# Mutating a minibinder against a beta/gamma crystallin

The target is a beta/gamma crystallin from Bacteroidota, possibly a single domain of the full protein.

Target sequence: MKLTIPLLTLLLLITTNSFSQTIADLKLKPKEIPKGGYMVSDGNICITPQACNFYNDIETYSNIVGTVKSKAIQSFKSKADRGSIMYFEFDHVFKGDRFLQGLLWGKAGEPTAEHPEEYLAKGKFLIIWSLQADSPLKEKSETKVETLLQ

Starting binder sequence: MEELIKLLEEVEKEDNEDDQVIIFPNFLLELLKIVKEKHPELFEEKKEKALEDFEEVFDAKSGVKEKILKIMREIIEEMKKLD

The predicted pose of the binder on its target:
Amino acid sequence: MKLTIPLLTLLLLITTNSFSQTIADLKLKPKEIPKGGYMVSDGNICITPQACNFYNDIETYSNIVGTVKSKAIQSFKSKADRGSIMYFEFDHVFKGDRFLQGLLWGKAGEPTAEHPEEYLAKGKFLIIWSLQADSPLKEKSETKVETLLQ
Amino acid sequence: MEELIKLLEEVEKEDNEDDQVIIFPNFLLELLKIVKEKHPELFEEKKEKALEDFEEVFDAKSGVKEKILKIMREIIEEMKKLD
């Protein structure tokens, strides 16, 4: 009986699919943008100024959160929704969570109606959604990012 | 120096605790910009202290505004002595 050998071979094949992600892989493609009349904006759109300040002036923040290897932003606007998705790749595992939480949310330590930005830090990647919590853009982007950065 | 004093004044006027804590990181970053430019030999020391001060404020259970203002005033006085 050789039942265990075929099963182990299948599991090994599943576990060999490892490769590096890039910011380009994480960004929403045109076909992935939700329906709703979204226009791509050339200007950075943020719900709060501190989110845009973090993105625009990341070199200043690098004194605390570490060296950014690359960054990108996608800004969108529709009649019902507006904001940005910010992507950062650091040269090491991101460890700036507490500072970022204070910068985004102050003492609350979590999103509020006045400070609704959310973030995901996974390995060397940081994604910030400067979007309302119920944004279709946020939902789509978050799902994609979480799937790719497992 | 003028930017540090401006940020102190913003905290003095701010009654919302979350917004006070949002201002404080910007003060610390401005401090580190000044130190890096004018006193680079002190940069690592001032960075370590700034992170300790941030953690003290972020973890504080009460008296947050008073703690921020005390730290800001001490830093401003220290930076005046370095000039």

Every structure and binding outcome described here comes from computational prediction, with nothing measured.

## Round 1: Asn26Leu

Asn26, in the binder's second helix, formed a hydrogen bond with the target's Tyr61. With leucine there, the design was predicted to bind far more weakly, and no reliable complex emerged. Leucine's side chain cannot form hydrogen bonds, so this spot may prefer a polar residue. The starting design remained the current lead.

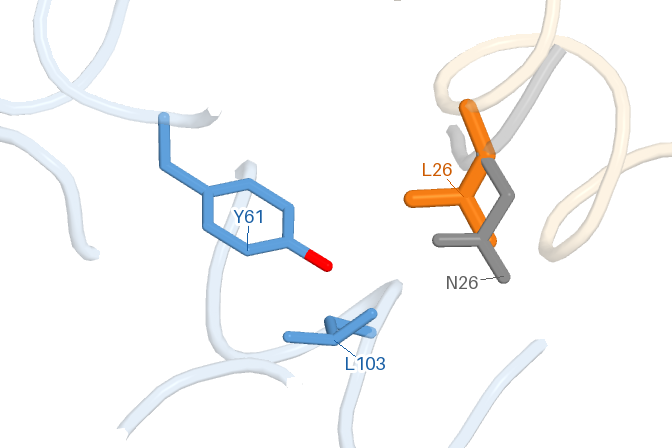
Asn26Leu near the target's Tyr61 and Leu103, with the old side chain in gray, the new one in orange and target residues in blue. Throughout, dashed lines are the polar contacts of just the one model drawn; only those that persist from model to model count as bonds in the text.

## Round 2: Asp59Tyr

In the binder's third helix, Asp59 made a salt bridge with the target's Arg98. Computed binding went down with tyrosine, and the binder's placement became uncertain. Losing the negative charge opposite the arginine was a likely cause. Asp59 stayed.

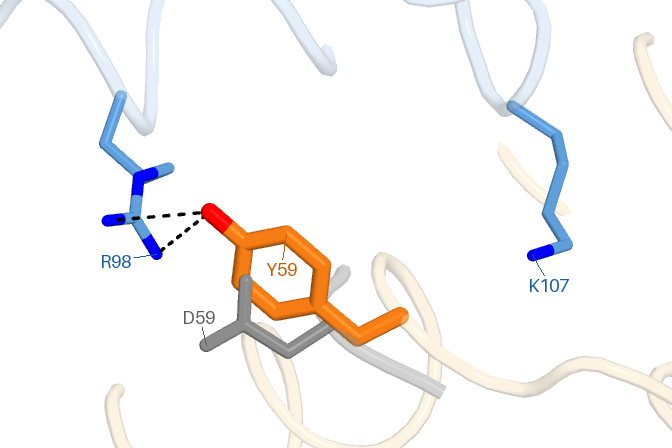
Asp59Tyr with the target's Arg98 and Lys107.

## Round 3: Phe54Tyr

Phe54, also in the binder's third helix, rested against the target's Arg98, Phe99 and Gly102. Tyrosine left predicted binding about the same. It formed hydrogen bonds to the backbone of those residues, but the gain may have been offset by the cost of pulling a hydroxyl out of water. The mutation was not kept.

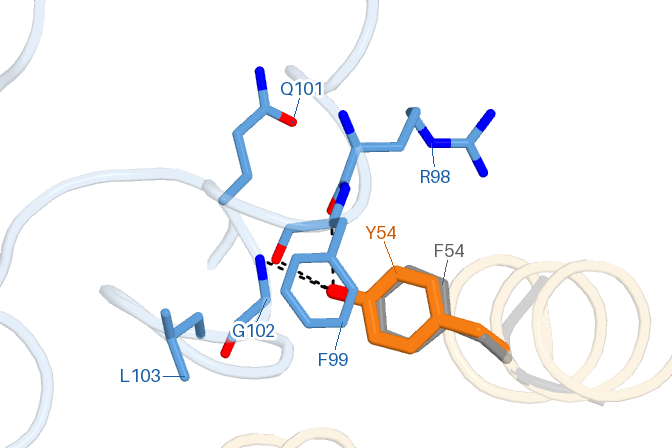
Phe54Tyr with the target's Arg98, Phe99, Gln101, Gly102 and Leu103.

## Round 4: Lys33Gln

Lys33, in the binder's second helix, had no lasting contact with the target. The predicted effect of glutamine was strongly negative, leaving no dependable binding pose. The contacts did not explain this, and the current lead kept its lysine.

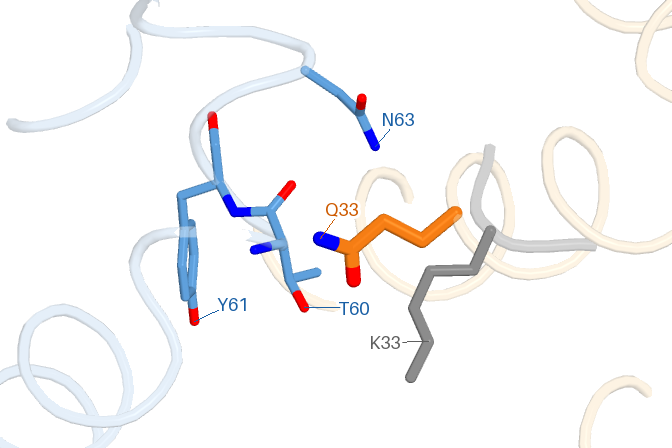
Lys33Gln, overlaid on the earlier design's pose, with the target's Thr60, Tyr61 and Asn63.

## Round 5: Asp18His and Lys47Arg

Asp18, in the binder's second helix, lay against the target's loop residues Lys107 and Ala108 and hydrogen-bonded to their backbone. Lys47, in its third helix, bonded to the backbone of the target's Asn63. Together, the mutations made little difference to computed binding.

His18 preserved the aspartate's contacts, Arg47 also reached the backbone of the target's Ile64, and the binder's Leu32 met the target's Asn63. Both replacements apparently did much the same job as the originals. Neither was carried forward.

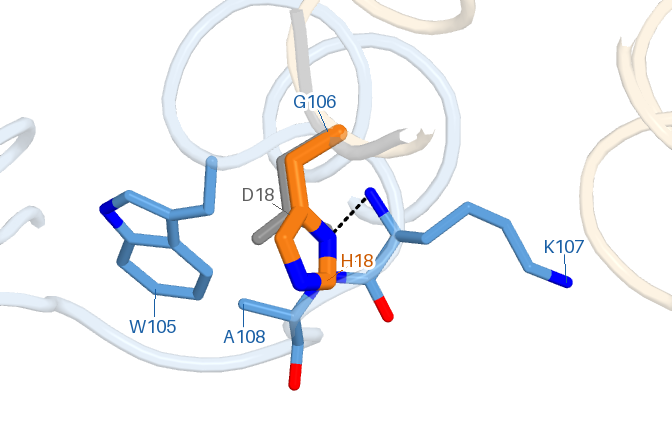
Asp18His with the target's Trp105, Gly106, Lys107 and Ala108.

## Round 6: Leu51Tyr

From the binder's third helix, Leu51 made a hydrophobic contact with the target's Ile64. Tyrosine was computed to be highly unfavorable, and the complex could not be modelled with confidence. The longer, rigid ring may not have fitted the space. Leu51 was retained.

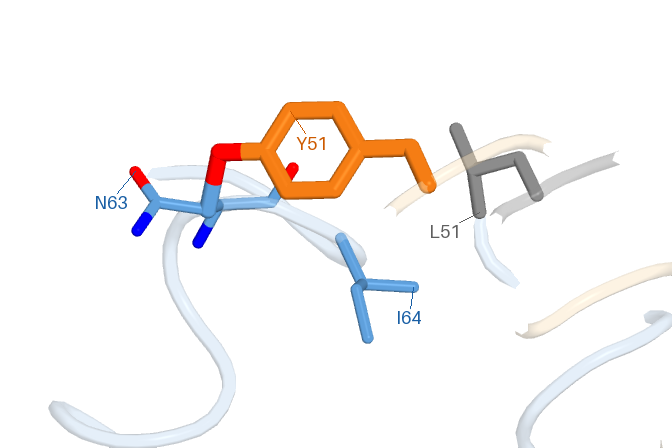
Leu51Tyr beside the target's Asn63 and Ile64.

## Round 7: Pro25Arg and Glu55Ala

Pro25, in the binder's second helix, sat against the target's Phe99 and Leu103, while Glu55, in the third, formed a salt bridge with the target's Arg98. Computed binding fell sharply for the pair, with no trustworthy pose. A long, charged side chain on a hydrophobic patch could have been responsible, as could the missing salt bridge. Both mutations were dropped.

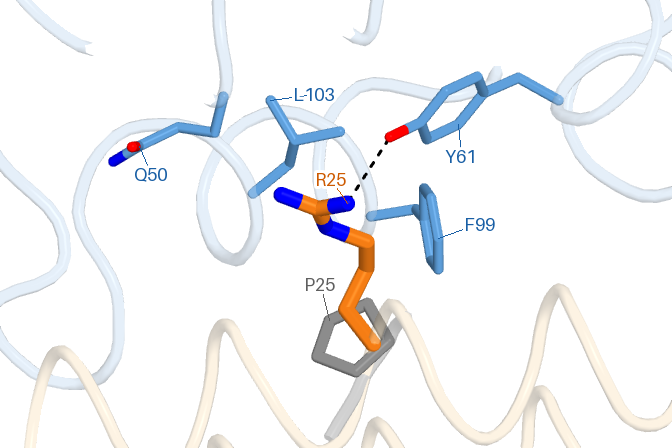
Pro25Arg with the target's Gln50, Tyr61, Phe99 and Leu103.

## Round 8: Glu55Val

This round changed only the binder's Glu55, the partner of the target's Arg98. The variant was predicted to bind much more weakly and had no well-defined placement. Valine, like alanine before it, cannot pair with arginine, which suggested that the charge mattered. Valine's poor fit in helices may have added to the cost. Glu55 stayed.

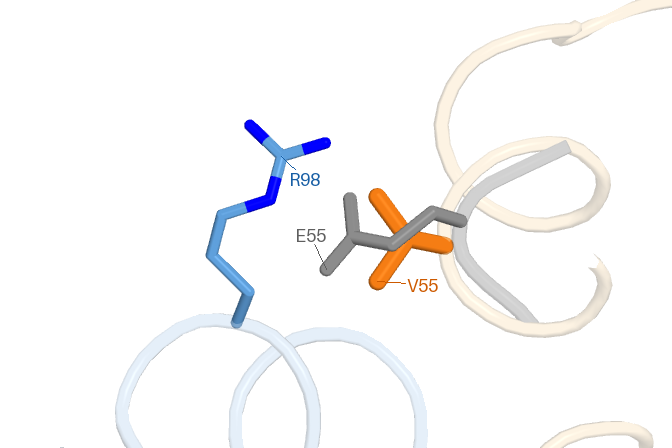
Glu55Val, superimposed on the earlier design's pose, with the target's Arg98.

## Round 9: Asp18Tyr and Asp19Tyr

The binder's Asp18 held the backbone of the target's Lys107 and Ala108, and its neighbor Asp19 hydrogen-bonded to the target's His115. The double mutation had a large negative predicted effect and yielded no reliable complex. The rings may have crowded the target's loop or disrupted those bonds, though their separate effects were unknown. The current lead was unchanged.

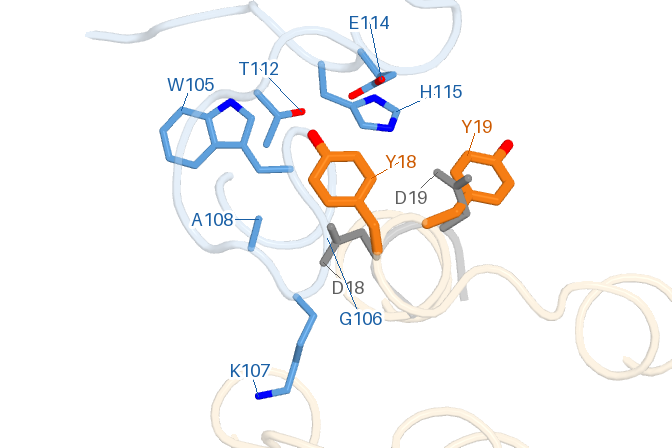
Asp18Tyr and Asp19Tyr, placed on the earlier design's pose, with the target's Trp105 to Ala108, Thr112, Glu114 and His115.

## Round 10: Lys33Gly

The binder's Lys33, which made no steady contact with the target, was changed to glycine. Computed binding dropped steeply, and the pose was uncertain. Glycine tends to destabilize helices, but that would not account for the glutamine result. Both variants removed a positive charge, although the contacts did not show why that should matter. Lysine remained.

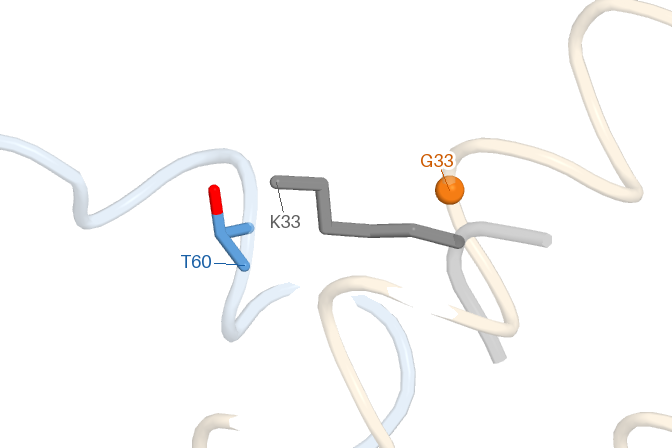
Lys33Gly near the target's Thr60.

## Round 11: Ile22Tyr

Ile22, in the binder's second helix, nestled among the target's Gln50, Trp105, Gly106 and His115. With tyrosine, the design was predicted to bind far more weakly and could not be placed convincingly. A site this enclosed probably lacked room for the ring, and the mutation was discarded.

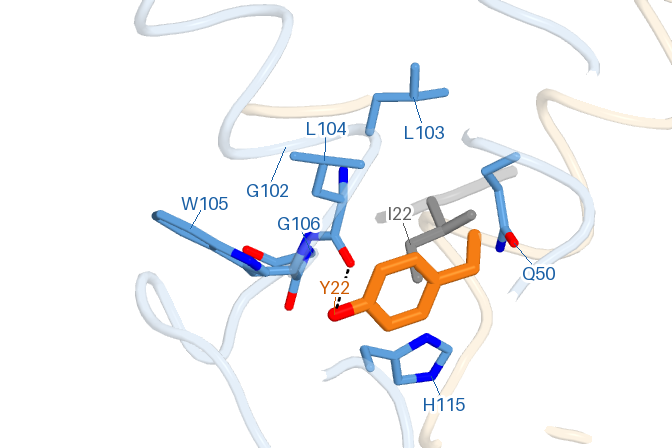
Ile22Tyr with the target's Gln50, Gly102 to Gly106 and His115.

## Round 12: Pro25Ala

The binder's Pro25, which touched the target's Phe99 and Leu103, became alanine. The predicted effect was strongly positive, and this design became the current lead.

Ala25 still met the target's Phe99, and the binder's Asp18 gained contact with the target's Gly106. However, the binder's Ile22 and Phe54 lost touch with the target's Trp105 and Arg98, respectively, and its Asn26 no longer bonded to the target's Tyr61. The benefit may therefore have come from the helix itself. Proline lacks the backbone NH that helical hydrogen bonding needs, and alanine restores it while staying small and nonpolar.

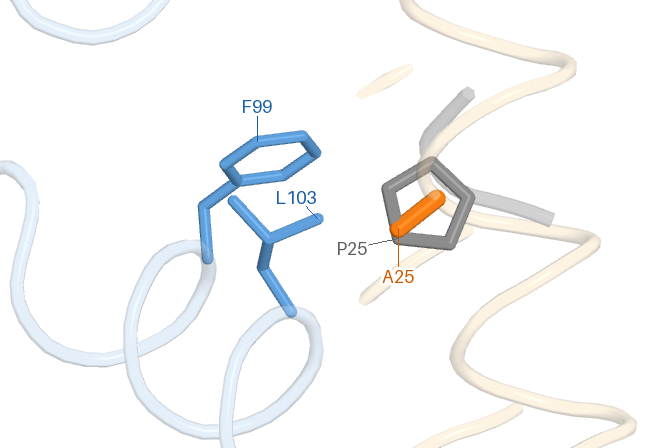
Pro25Ala with the target's Phe99 and Leu103.

## Round 13: Phe58Leu

In the current lead, Phe58 of the binder's third helix leaned on the target's Arg98 and Gly109 and made a backbone hydrogen bond to the target's Lys107. The leucine variant was predicted to bind more tightly and took over as the current lead.

Leu58 kept the contacts with the target's Arg98 and Lys107 but not Gly109. The binder's Phe54 gained contact with the target's Gly102, while its Asp18 left the target's Gly106. A smaller hydrophobic side chain may have let the helix settle more comfortably.

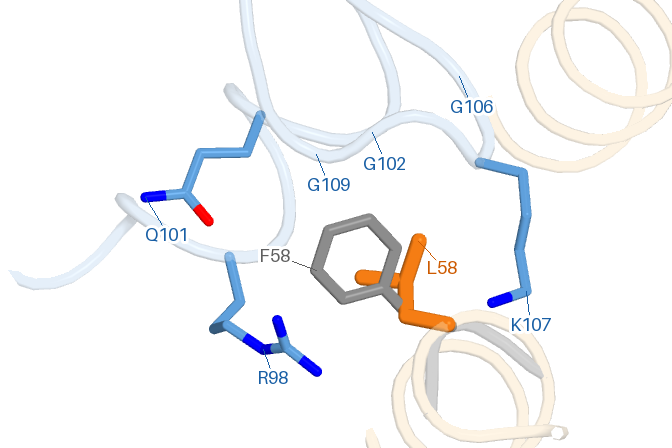
Phe58Leu with the target's Arg98, Gln101, Gly102, Gly106, Lys107 and Gly109.

## Round 14: Val21Asn

Val21, in the binder's second helix, lay against the target's Gly102, Gly106 and Lys107. Asparagine was computed to be very unfavorable. It no longer reached the target's Gly102, the binder's Glu17 lost the target's Lys107, and its Glu55 lost the salt bridge to the target's Arg98. A polar amide without a hydrogen-bond partner was probably a poor substitute for valine's snug nonpolar fit. Val21 stayed.

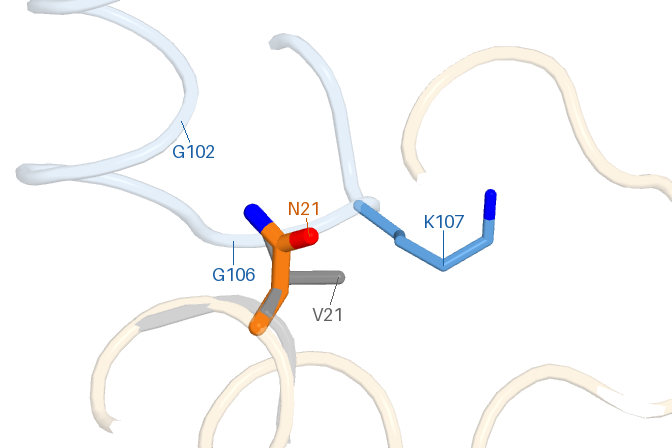
Val21Asn against the target's Gly102, Gly106 and Lys107.

## Round 15: Asp18Glu and Asp59Gln

The binder's Asp18 bonded to the backbone of the target's Lys107 and Ala108, and its Asp59 paired with the target's Arg98. With both changed, computed binding went down substantially.

Glu18 touched the target's Gly106 and Ala108 without making the backbone bonds, and the uncharged Gln59 only grazed the target's Arg98 and Lys107. Either loss could have explained the result, and neither mutation was kept.

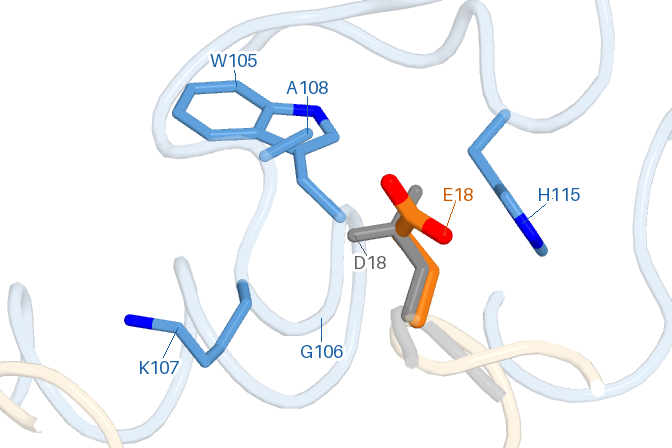
Asp18Glu with the target's Trp105 to Ala108 and His115.

## Round 16: Asp18Val

Here the binder's Asp18, with its hydrogen bonds to the target's loop backbone, was mutated alone. The predicted effect was large and negative. Val18 lay against the target's Gly106 and His115, with the bonds gone, and the binder's Ile22 lost the target's Gly106. Since histidine had kept those bonds and was tolerated, they probably mattered more than the charge. The current lead stood.

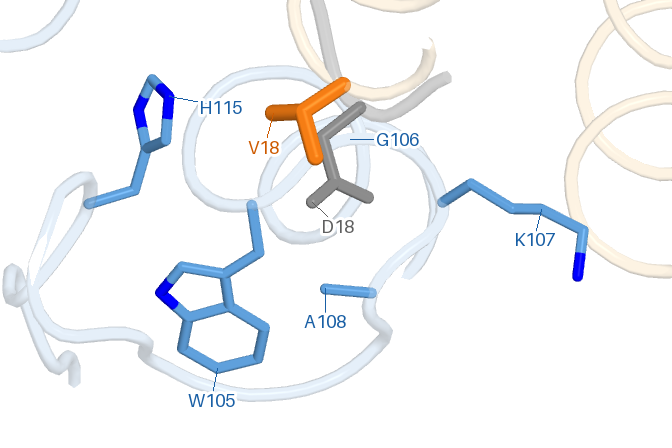
Asp18Val with the target's Trp105 to Ala108 and His115.

## Round 17: Phe54Tyr

This mutation was now made in the current lead, where the binder's Phe54 contacted the target's Phe99 and Gly102. The variant was predicted to bind more weakly and was set aside. Tyr54 hydrogen-bonded to the backbone of the target's Phe99, Gly102 and Leu103. As in round 3, the extra bonds brought no predicted gain, perhaps because burying the hydroxyl cost at least as much as they returned.

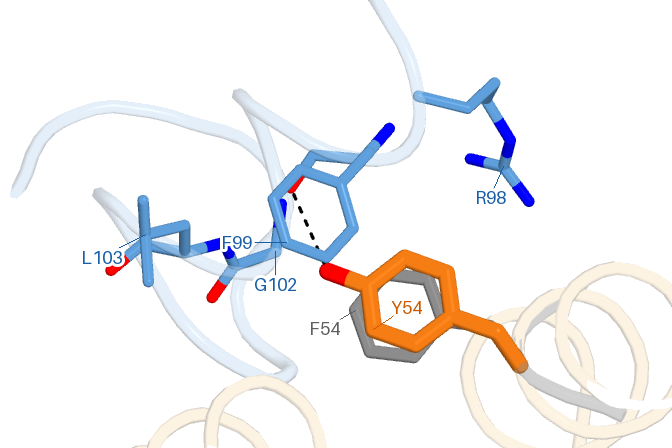
Phe54Tyr with the target's Arg98, Phe99, Gly102 and Leu103.

## Round 18: Asp18Trp and Val57Glu

The binder's Asp18 gripped the backbone of the target's Lys107 and Ala108, while Val57, in its third helix, only brushed that lysine. The combination was computed to be strongly unfavorable.

Trp18 spread over the target's Gln50, Trp105, Gly106 and His115 and bonded to the Trp105 backbone, and Glu57 made a backbone hydrogen bond to the target's Lys107. But the aspartate's original bonds vanished, as did the salt bridge from the binder's Glu55 to the target's Arg98. The new contacts apparently did not compensate, though neither mutation could be singled out. Both were dropped.

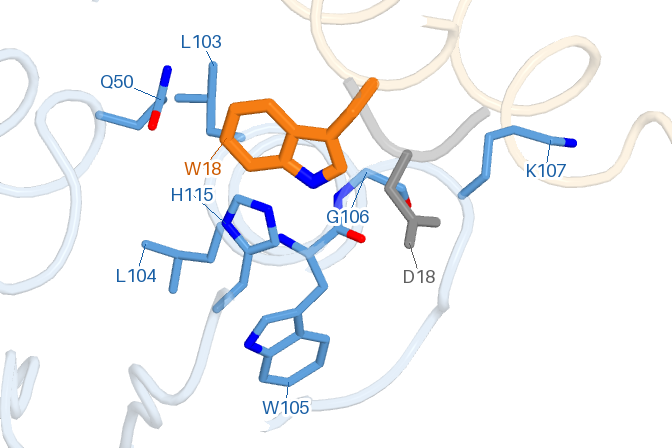
Asp18Trp with the target's Gln50, Leu103 to Lys107 and His115.

## Round 19: Asn26Asp and Leu29Ala

In the binder's second helix, Asn26 now made only glancing contact with the target's Tyr61 and Leu103, and Leu29 rested on the target's Thr60, Tyr61 and Ile64. Computed binding went up with the pair, and this design became the current lead.

Asp26 restored the hydrogen bond to the target's Tyr61. Ala29 kept the target's Thr60 and Tyr61 but gave up Ile64, and the binder's Ile22 regained the target's Trp105. A carboxylate is a good partner for a tyrosine hydroxyl, and alanine may have allowed a closer approach, but their contributions could not be separated.

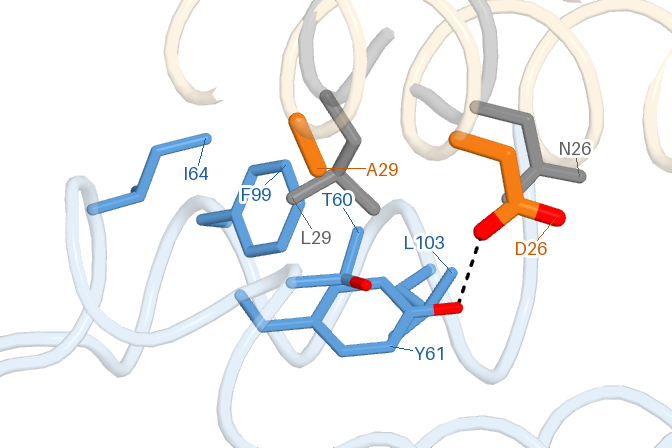
Asn26Asp and Leu29Ala with the target's Thr60, Tyr61, Ile64, Phe99 and Leu103.

## What this target wants from a binder

The best design overall carried Pro25Ala, Asn26Asp, Leu29Ala and Phe58Leu. It was predicted to bind far more tightly than the starting design, with a confidently modelled interface.

Final binder sequence: MEELIKLLEEVEKEDNEDDQVIIFADFLAELLKIVKEKHPELFEEKKEKALEDFEEVLDAKSGVKEKILKIMREIIEEMKKLD

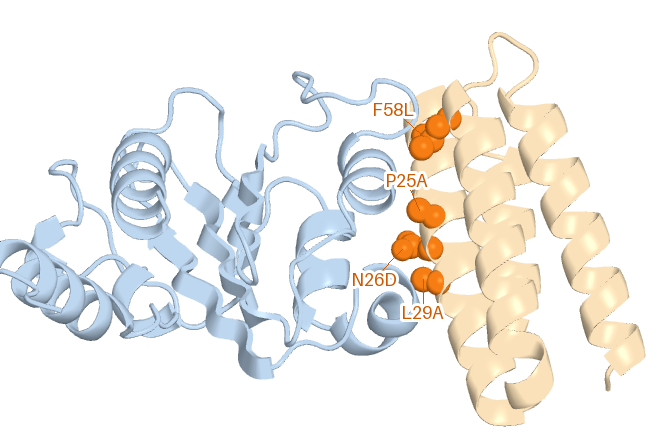
The whole final complex, with the target in pale blue, the binder in pale orange and side chains that differ from the start as orange spheres.

The predictions favored compact nonpolar side chains along the binder's second helix: valine at 21 against the target's Gly106 and Lys107, isoleucine at 22 beside its Trp105, and alanine at 25 over its Phe99 and Leu103. In the binder's third helix, they favored phenylalanine at 54 against the target's Phe99, and leucine at both 51 and 58.

Around these, the predictions favored specific polar partners. Binder position 18 did best with a side chain that held the backbone of the target's Lys107 and Ala108, as aspartate did. Acidic residues at binder positions 55 and 59 suited the target's Arg98, and aspartate at 26, paired with alanine at 29, suited the target's Tyr61.

The predictions argued against proline at binder position 25, tyrosine at 22 or 51, asparagine at 21, leucine at 26, and neutralizing either acid facing the target's Arg98. They also favored keeping the binder's Lys33, for reasons its contacts never revealed.